Interviewer: The surface this nanobody covers, on the ribonuclease P protein component from Clostridia, combines hydrophobic strand residues with lysine-rich helices and nearby loops.

The target sequence is: MKNTVPLKKNSEFLRLYKKGKFFAGKNIVLYVMKNDLGINRLGITVGKKFGKSVKRNRMKRLIRENYRLYEEFVKKGYDLVFVARNTEQMPDFKDVKKEMKFLMKKLDIFEQEKYEQEKQSCLEDG

The starting nanobody is: QVQLQESGGGLVQAGGSLRVSCAASGRITSDYLMAWFRQAPGKEREFLAAMSWSGRTQYGDSVRGRFTISRDYAKNSVDLQLDGLRPEDTAVYYCAADDSRYFLVYEEDYDYWGQGTQVTVSS

In silico complex, binder last:
Amino acid sequence: MKNTVPLKKNSEFLRLYKKGKFFAGKNIVLYVMKNDLGINRLGITVGKKFGKSVKRNRMKRLIRENYRLYEEFVKKGYDLVFVARNTEQMPDFKDVKKEMKFLMKKLDIFEQEKYEQEKQSCLEDG
Amino acid sequence: QVQLQESGGGLVQAGGSLRVSCAASGRITSDYLMAWFRQAPGKEREFLAAMSWSGRTQYGDSVRGRFTISRDYAKNSVDLQLDGLRPEDTAVYYCAADDSRYFLVYEEDYDYWGQGTQVTVSS
Repeated sequence: MKNTVPLKKNSEFLRLYKKGKFFAGKNIVLYVMKNDLGINRLGITVGKKFGKSVKRNRMKRLIRENYRLYEEFVKKGYDLVFVARNTEQMPDFKDVKKEMKFLMKKLDIFEQEKYEQEKQSCLEDG
Repeated sequence: QVQLQESGGGLVQAGGSLRVSCAASGRITSDYLMAWFRQAPGKEREFLAAMSWSGRTQYGDSVRGRFTISRDYAKNSVDLQLDGLRPEDTAVYYCAADDSRYFLVYEEDYDYWGQGTQVTVSS
């Protein structure tokens, strides 16, 4: 990741839960709050009921990998926490990808026009 | 040990109001995420509102603007004020709690539940 560092301190997570804008999707809740750092900070919380450590680590990886693919289209200067909730079926990579984009758009931190322009540019080069 | 008891249900005419209360043991109303759900016959439990440990609130889309969640420190309760009631609001109203610091909106996310209070709205 080039423009994002980890959100590490528990107090920073609690600040987002207390004051951040948020939206709840099917598998993921996203919290965001503007910072003054010029970069993004990313936190991932897996709900206590999500399952055992293999499932929890896989979900964290799915969110982190999808965030990496979207990073250049995420507005800068935000703290973000993705909270994964327990579901009977583990979402796959594409499910997480679609939901994360939806949530980021809903919270007005996704640069959709830049994303579409980059997709069109790749197709034209092919 | 978390114990939740709902009260305040009853029969009310359409357009009327009710307040349902969730009394909790100990300091649960200030330390836990508290939520209200409802279940109409033959339907799944529906999220209505939640109040976080820090006093933030979240509302379900179907009840936004009509229902208000609040904390009553004197009664150690979390209340749901139900305004503008319609026959389709007829349901058992459930209080739920979880020790989470973030919002939860699905019934399976909550560890603790009351037994429910019936709200019936006549036309």

How do they meet?

Designer: The binder's CDR2 lies against target Y17 through F22, while its CDR3 puts aromatic side chains on the strands and acidic ones beside target K48, K49 and R85. Numbering is sequential along each chain, without an antibody scheme. All structures and effects here come from computation, not experiment. Each design is compared with its parent, the best one so far.

Interviewer: The first substitution is E108->Q, where the binder's CDR3 forms a salt bridge with target R85. What happens?

Designer: Computed binding stays about the same, so the parent stays. Q108 only grazes target N86, and other contacts shift, with binder D98 switching from target K48 to K49. The bridge to R85 seems dispensable.

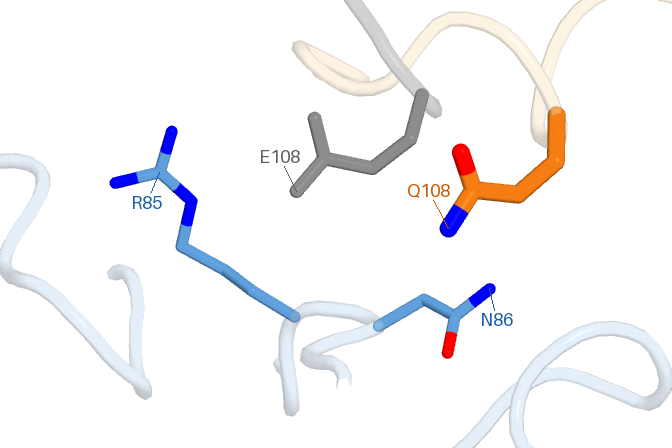
E108->Q near target R85 and N86, with the old side chain gray, the new one orange and target residues blue. Dashes in these pictures mark polar contacts in a single prediction; the discussion ignores those that don't recur across predictions.

Interviewer: What about R101->K and V105->F together in CDR3? R101 rests against target L14 and Y17, and V105 against target A24.

Designer: The pair is predicted to boost binding and becomes the parent. K101 keeps the same partners, while F105 reaches target V29 and R85. Among other shifts, binder Y106 and D109 gain contacts with target N86. The larger ring may cover more nonpolar surface, but neither substitution can be credited alone.

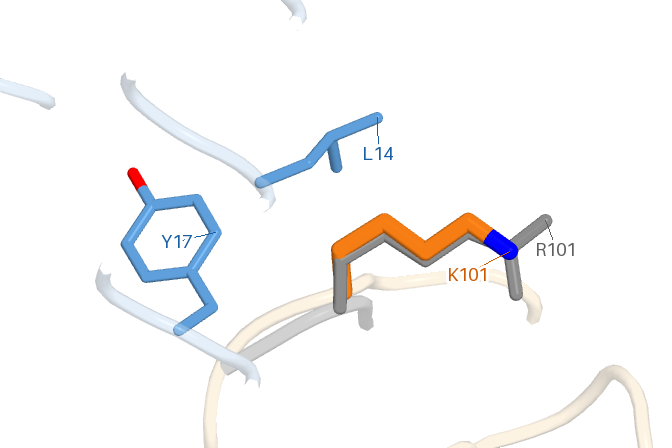
R101->K beside target L14 and Y17.

Interviewer: In CDR3, F103 lies against target F22. How does F103->P fare?

Designer: It is predicted to bind far worse, and no reliable placement emerges. Proline removes the aromatic ring and restricts the backbone, either of which could unsettle the loop.

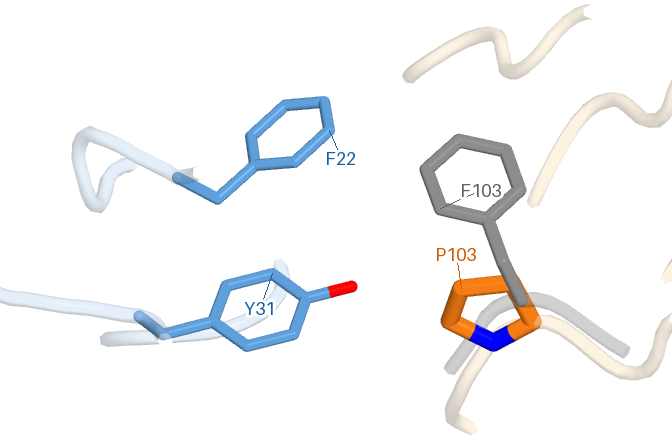
F103->P with target F22 and Y31.

Interviewer: In this parent, binder E108 only brushes target K49 and N86. What does E108->V do?

Designer: The modelled interaction gets stronger, and V108 is carried forward. Valine brushes the same residues just as lightly, so the contacts do not explain the gain.

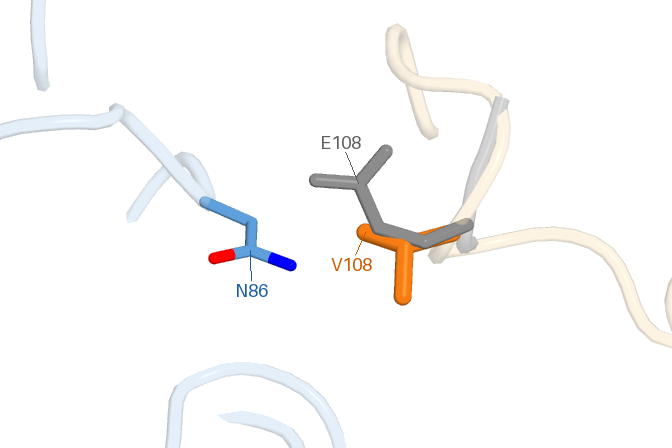
E108->V next to target N86.

Interviewer: Over in CDR2, R56 hydrogen-bonds to the backbone of target Y17 and G20 and leans on K18 and F22. And R56->E?

Designer: Computed binding goes down sharply, and the complex becomes uncertain. Arginine can donate hydrogen bonds to backbone carbonyls at the end of a helix. Glutamate cannot, and those oxygens probably repel it despite the lysines nearby.

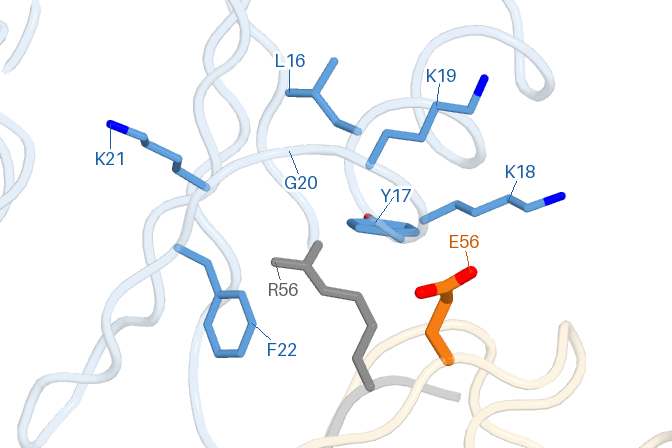
R56->E alongside the target stretch from L16 to F22.

Interviewer: Y102->N changes a CDR3 residue that sits against target Y17, T45 and V83. What is the result?

Designer: That design is far inferior by the score, with no dependable binding position. Asparagine is probably too short and polar to replace a ring spanning this largely nonpolar patch.

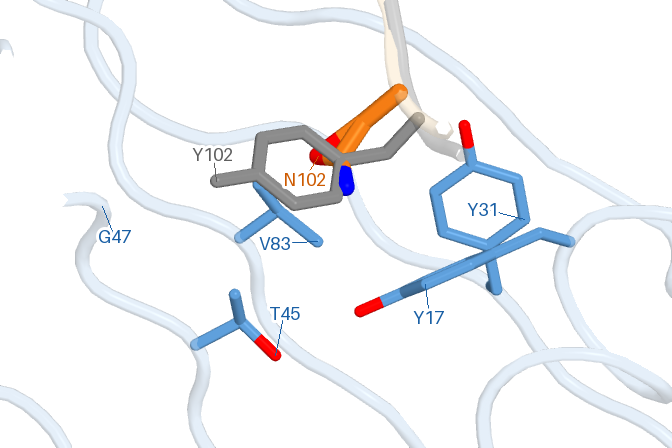
Y102->N among target Y17, Y31, T45, G47 and V83.

Interviewer: Binder F105 touches target V29 and R85. What comes of F105->E?

Designer: It is predicted to diminish binding greatly. E105 forms a salt bridge with R85 but loses V29. A charge pair apparently cannot repay the lost hydrophobic packing and the cost of drawing a carboxylate out of water.

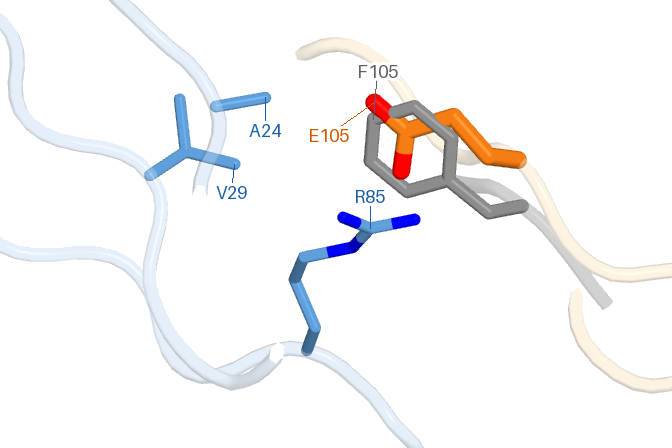
F105->E with target A24, V29 and R85.

Interviewer: Back at binder Y102, against target Y17, T45 and V83, how does Y102->T do?

Designer: The modelled interaction gets much weaker. Threonine still meets Y17 and V83 but no longer T45, which suggests that a small side chain fills too little of the site.

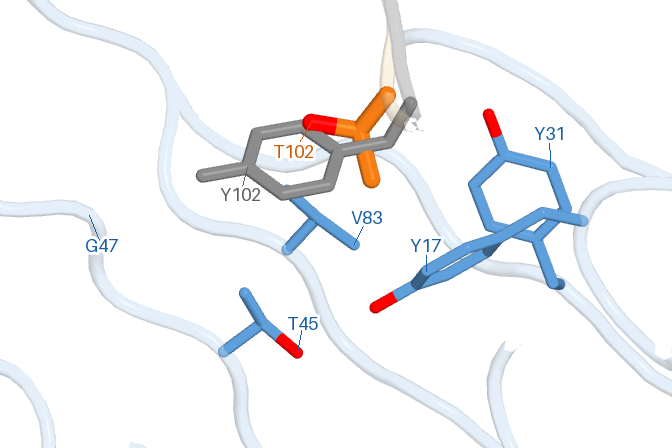
Y102->T amid target Y17, Y31, T45, G47 and V83.

Interviewer: And R56->T, replacing the binder arginine that bonds to the backbone of target Y17 and G20 and touches K18 and F22?

Designer: This design is predicted to bind far worse and has no clear docking arrangement. Since threonine is neutral, glutamate's negative charge is unlikely to be the whole earlier problem. Both lack arginine's reach and its positively charged, hydrogen-donating tip.

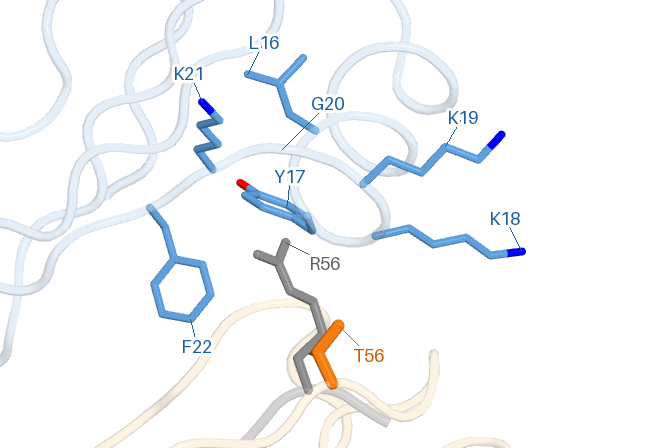
R56->T beside target residues L16 through F22.

Interviewer: In CDR3, Y106 lies on the target loop at N86 and T87. What follows from Y106->F?

Designer: Computed binding goes down. Phenylalanine lacks only the hydroxyl and touches the same residues, so the contacts leave this unexplained. A wholly nonpolar ring may suit that polar loop less well.

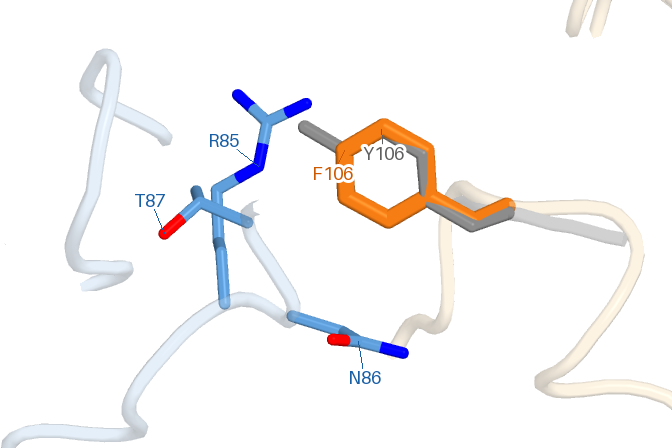
Y106->F by target R85, N86 and T87.

Interviewer: Consider D98->E with D109->E, both in CDR3. D98 forms a salt bridge with target K49, while D109 hydrogen-bonds to target N86 and, through its backbone, to K49.

Designer: Together they are predicted to diminish binding severely, leaving the nanobody's placement in doubt. The charges are unchanged, so the extra length probably disturbs the local geometry. Either substitution, or both, could be responsible.

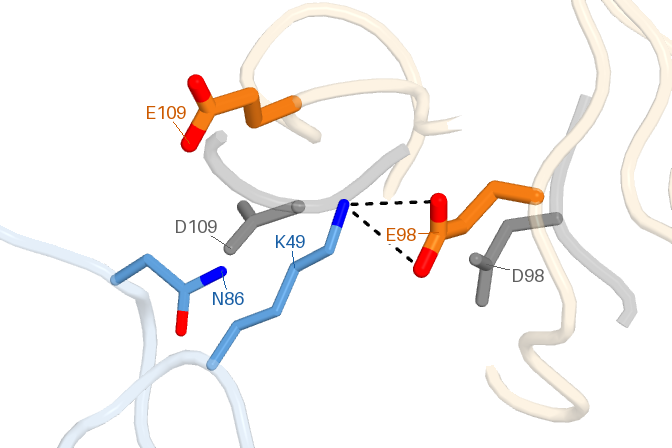
D98->E and D109->E with target K49 and N86.

Interviewer: How about F105->L with Y106->H? In the parent, F105 contacts target V29 and R85, and Y106 contacts target N86 and T87.

Designer: The pair is inferior by the score. L105 retains only R85, and H106 just skims target K26 and N86. Binder D98 and D99 gain salt bridges to target K48, but D109 loses its bond to N86. Reduced packing may outweigh the new bridges, though the substitutions' effects cannot be separated.

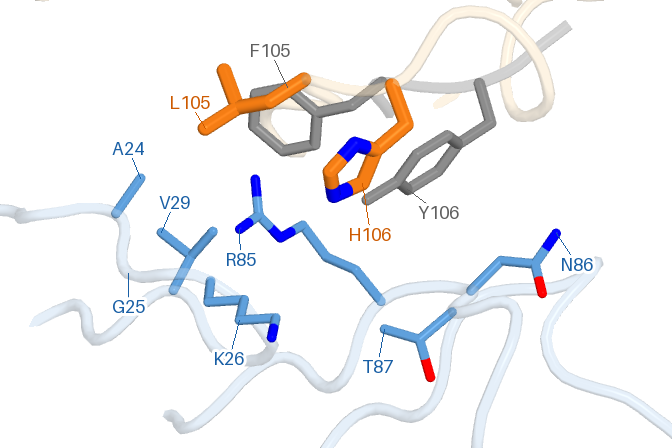
F105->L and Y106->H with target residues including K26, V29, R85, N86 and T87.

Interviewer: Y110, also in CDR3, makes only glancing contact with target K49. What does Y110->D bring?

Designer: Computed binding drops steeply, and no trustworthy complex results. That faint contact does not account for it. The tyrosine may support the shape of CDR3, or another acid between binder D109 and D111 may strain the loop.

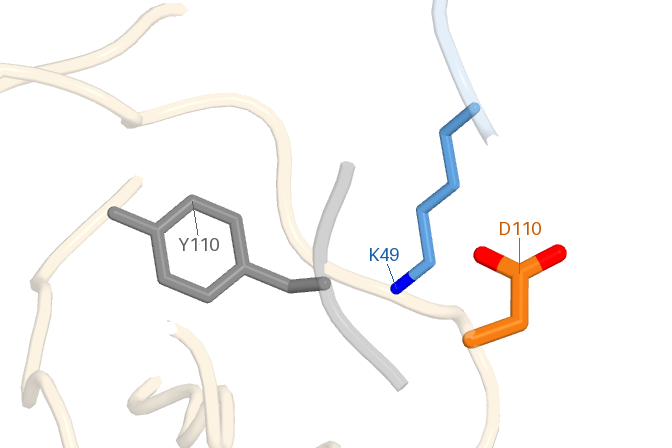
Y110->D near target K49, with the variant laid onto the parent's pose.

Interviewer: Take Y106->S, at the binder tyrosine resting on target N86 and T87. How does it compare?

Designer: It is predicted to bind far better and becomes the parent. Serine hardly reaches N86, while binder F105 adds a contact with target A24. A small polar residue perhaps lets the neighboring ring settle more fully, which the bulkier tyrosine, phenylalanine and histidine might not allow.

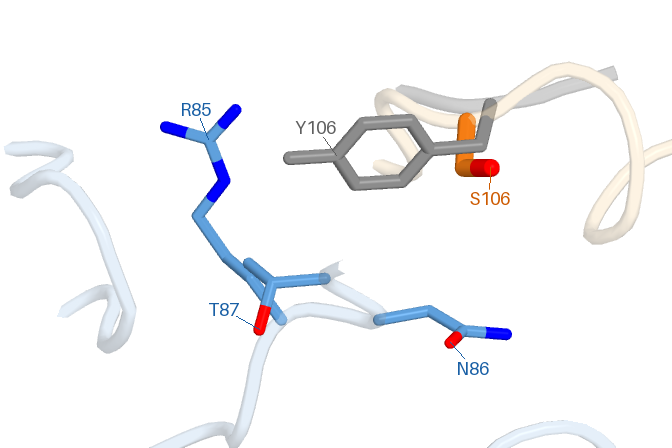
Y106->S beside target R85, N86 and T87.

Interviewer: D99 in CDR3 has no consistent partner on the target. What about D99->N?

Designer: The modelled interaction is essentially unchanged, and the parent is kept. Asparagine finds no steady partner either, so this charge seems to contribute little.

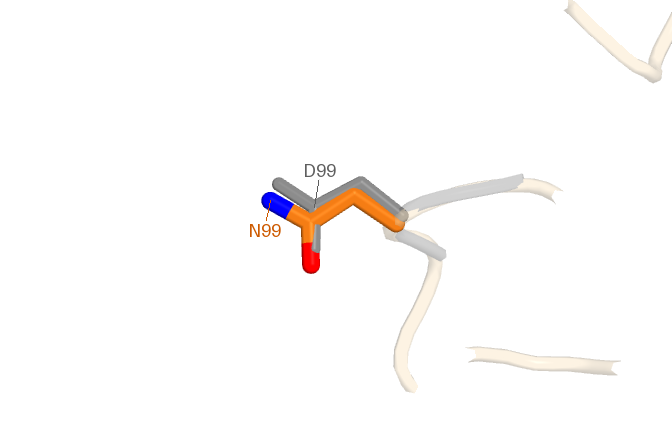
D99->N, with no target residue close enough to be drawn.

Interviewer: D111, near the end of CDR3, forms a salt bridge with target K49. What happens with D111->S?

Designer: The two designs are about level by the score, so D111 stays. Serine hydrogen-bonds to K49 instead. A neutral polar partner may suffice because binder D98 also pairs with that lysine.

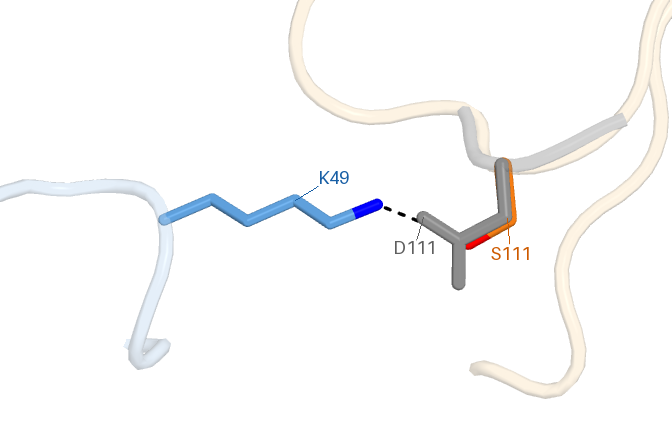
D111->S next to target K49.

Interviewer: And Y102->V, where the binder's ring meets target Y17, T45 and V83?

Designer: It is predicted to bind much worse. Like threonine, valine keeps Y17 and V83 and loses T45. Being hydrophobic is apparently insufficient, and all three replacements point to a need for tyrosine's size and shape.

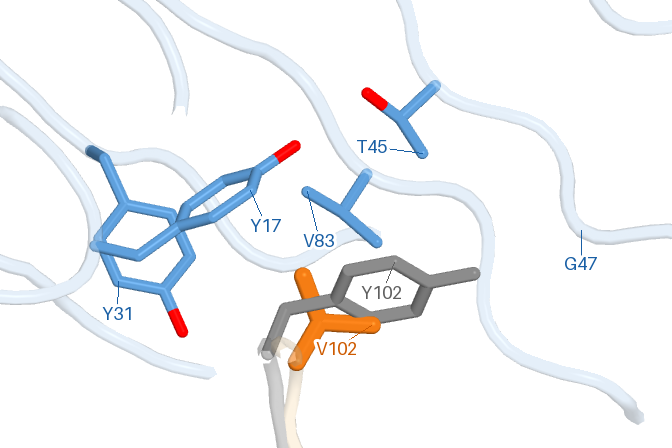
Y102->V surrounded by target Y17, Y31, T45, G47 and V83.

Interviewer: Which design comes out best overall?

Designer: The one carrying R101->K, V105->F, Y106->S and E108->V, which is predicted to bind far better than the start, with a confidently modelled interface.

Its sequence is: QVQLQESGGGLVQAGGSLRVSCAASGRITSDYLMAWFRQAPGKEREFLAAMSWSGRTQYGDSVRGRFTISRDYAKNSVDLQLDGLRPEDTAVYYCAADDSKYFLFSEVDYDYWGQGTQVTVSS

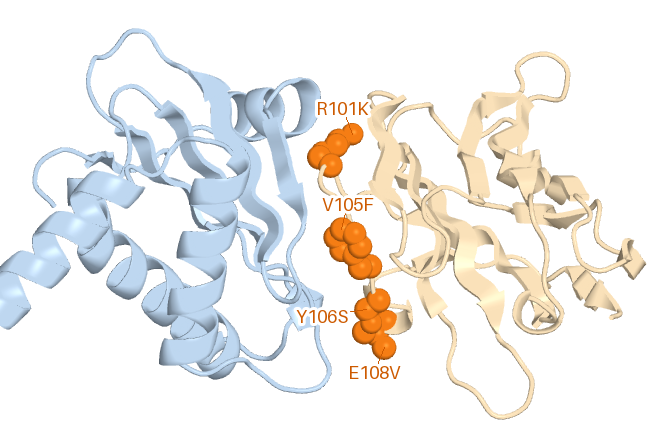
The final complex, with the target pale blue, the binder pale orange and side chains that differ from the start as orange spheres.

Interviewer: So what does this target want from a binder?

Designer: The predictions favor aromatic CDR3 side chains over the target's strands: Y102 on target Y17, T45 and V83, F103 on target F22, and F105 on target A24, V29 and R85. In CDR2 they favor arginine at 56, bonding to the target backbone from Y17 to G20. Around target K49 they favor keeping the binder's D98 and D109 pair, along with Y110.

Beside that core, small, polar serine does best among the residues tried at binder position 106, and valine at 108. Lysine at 101 fits against target L14 and Y17, though its own contribution is unknown. Binder positions 99 and 111 each tolerate a neutral polar residue.

The predictions argue against shrinking the binder's Y102 or R56, putting proline at 103, or lengthening both aspartates at 98 and 109. They also disfavor acids at 56, 105 and 110. Although this target surface is rich in positive charge, the modelled binding rewards well-fitted rings and backbone hydrogen bonds over added negative charge.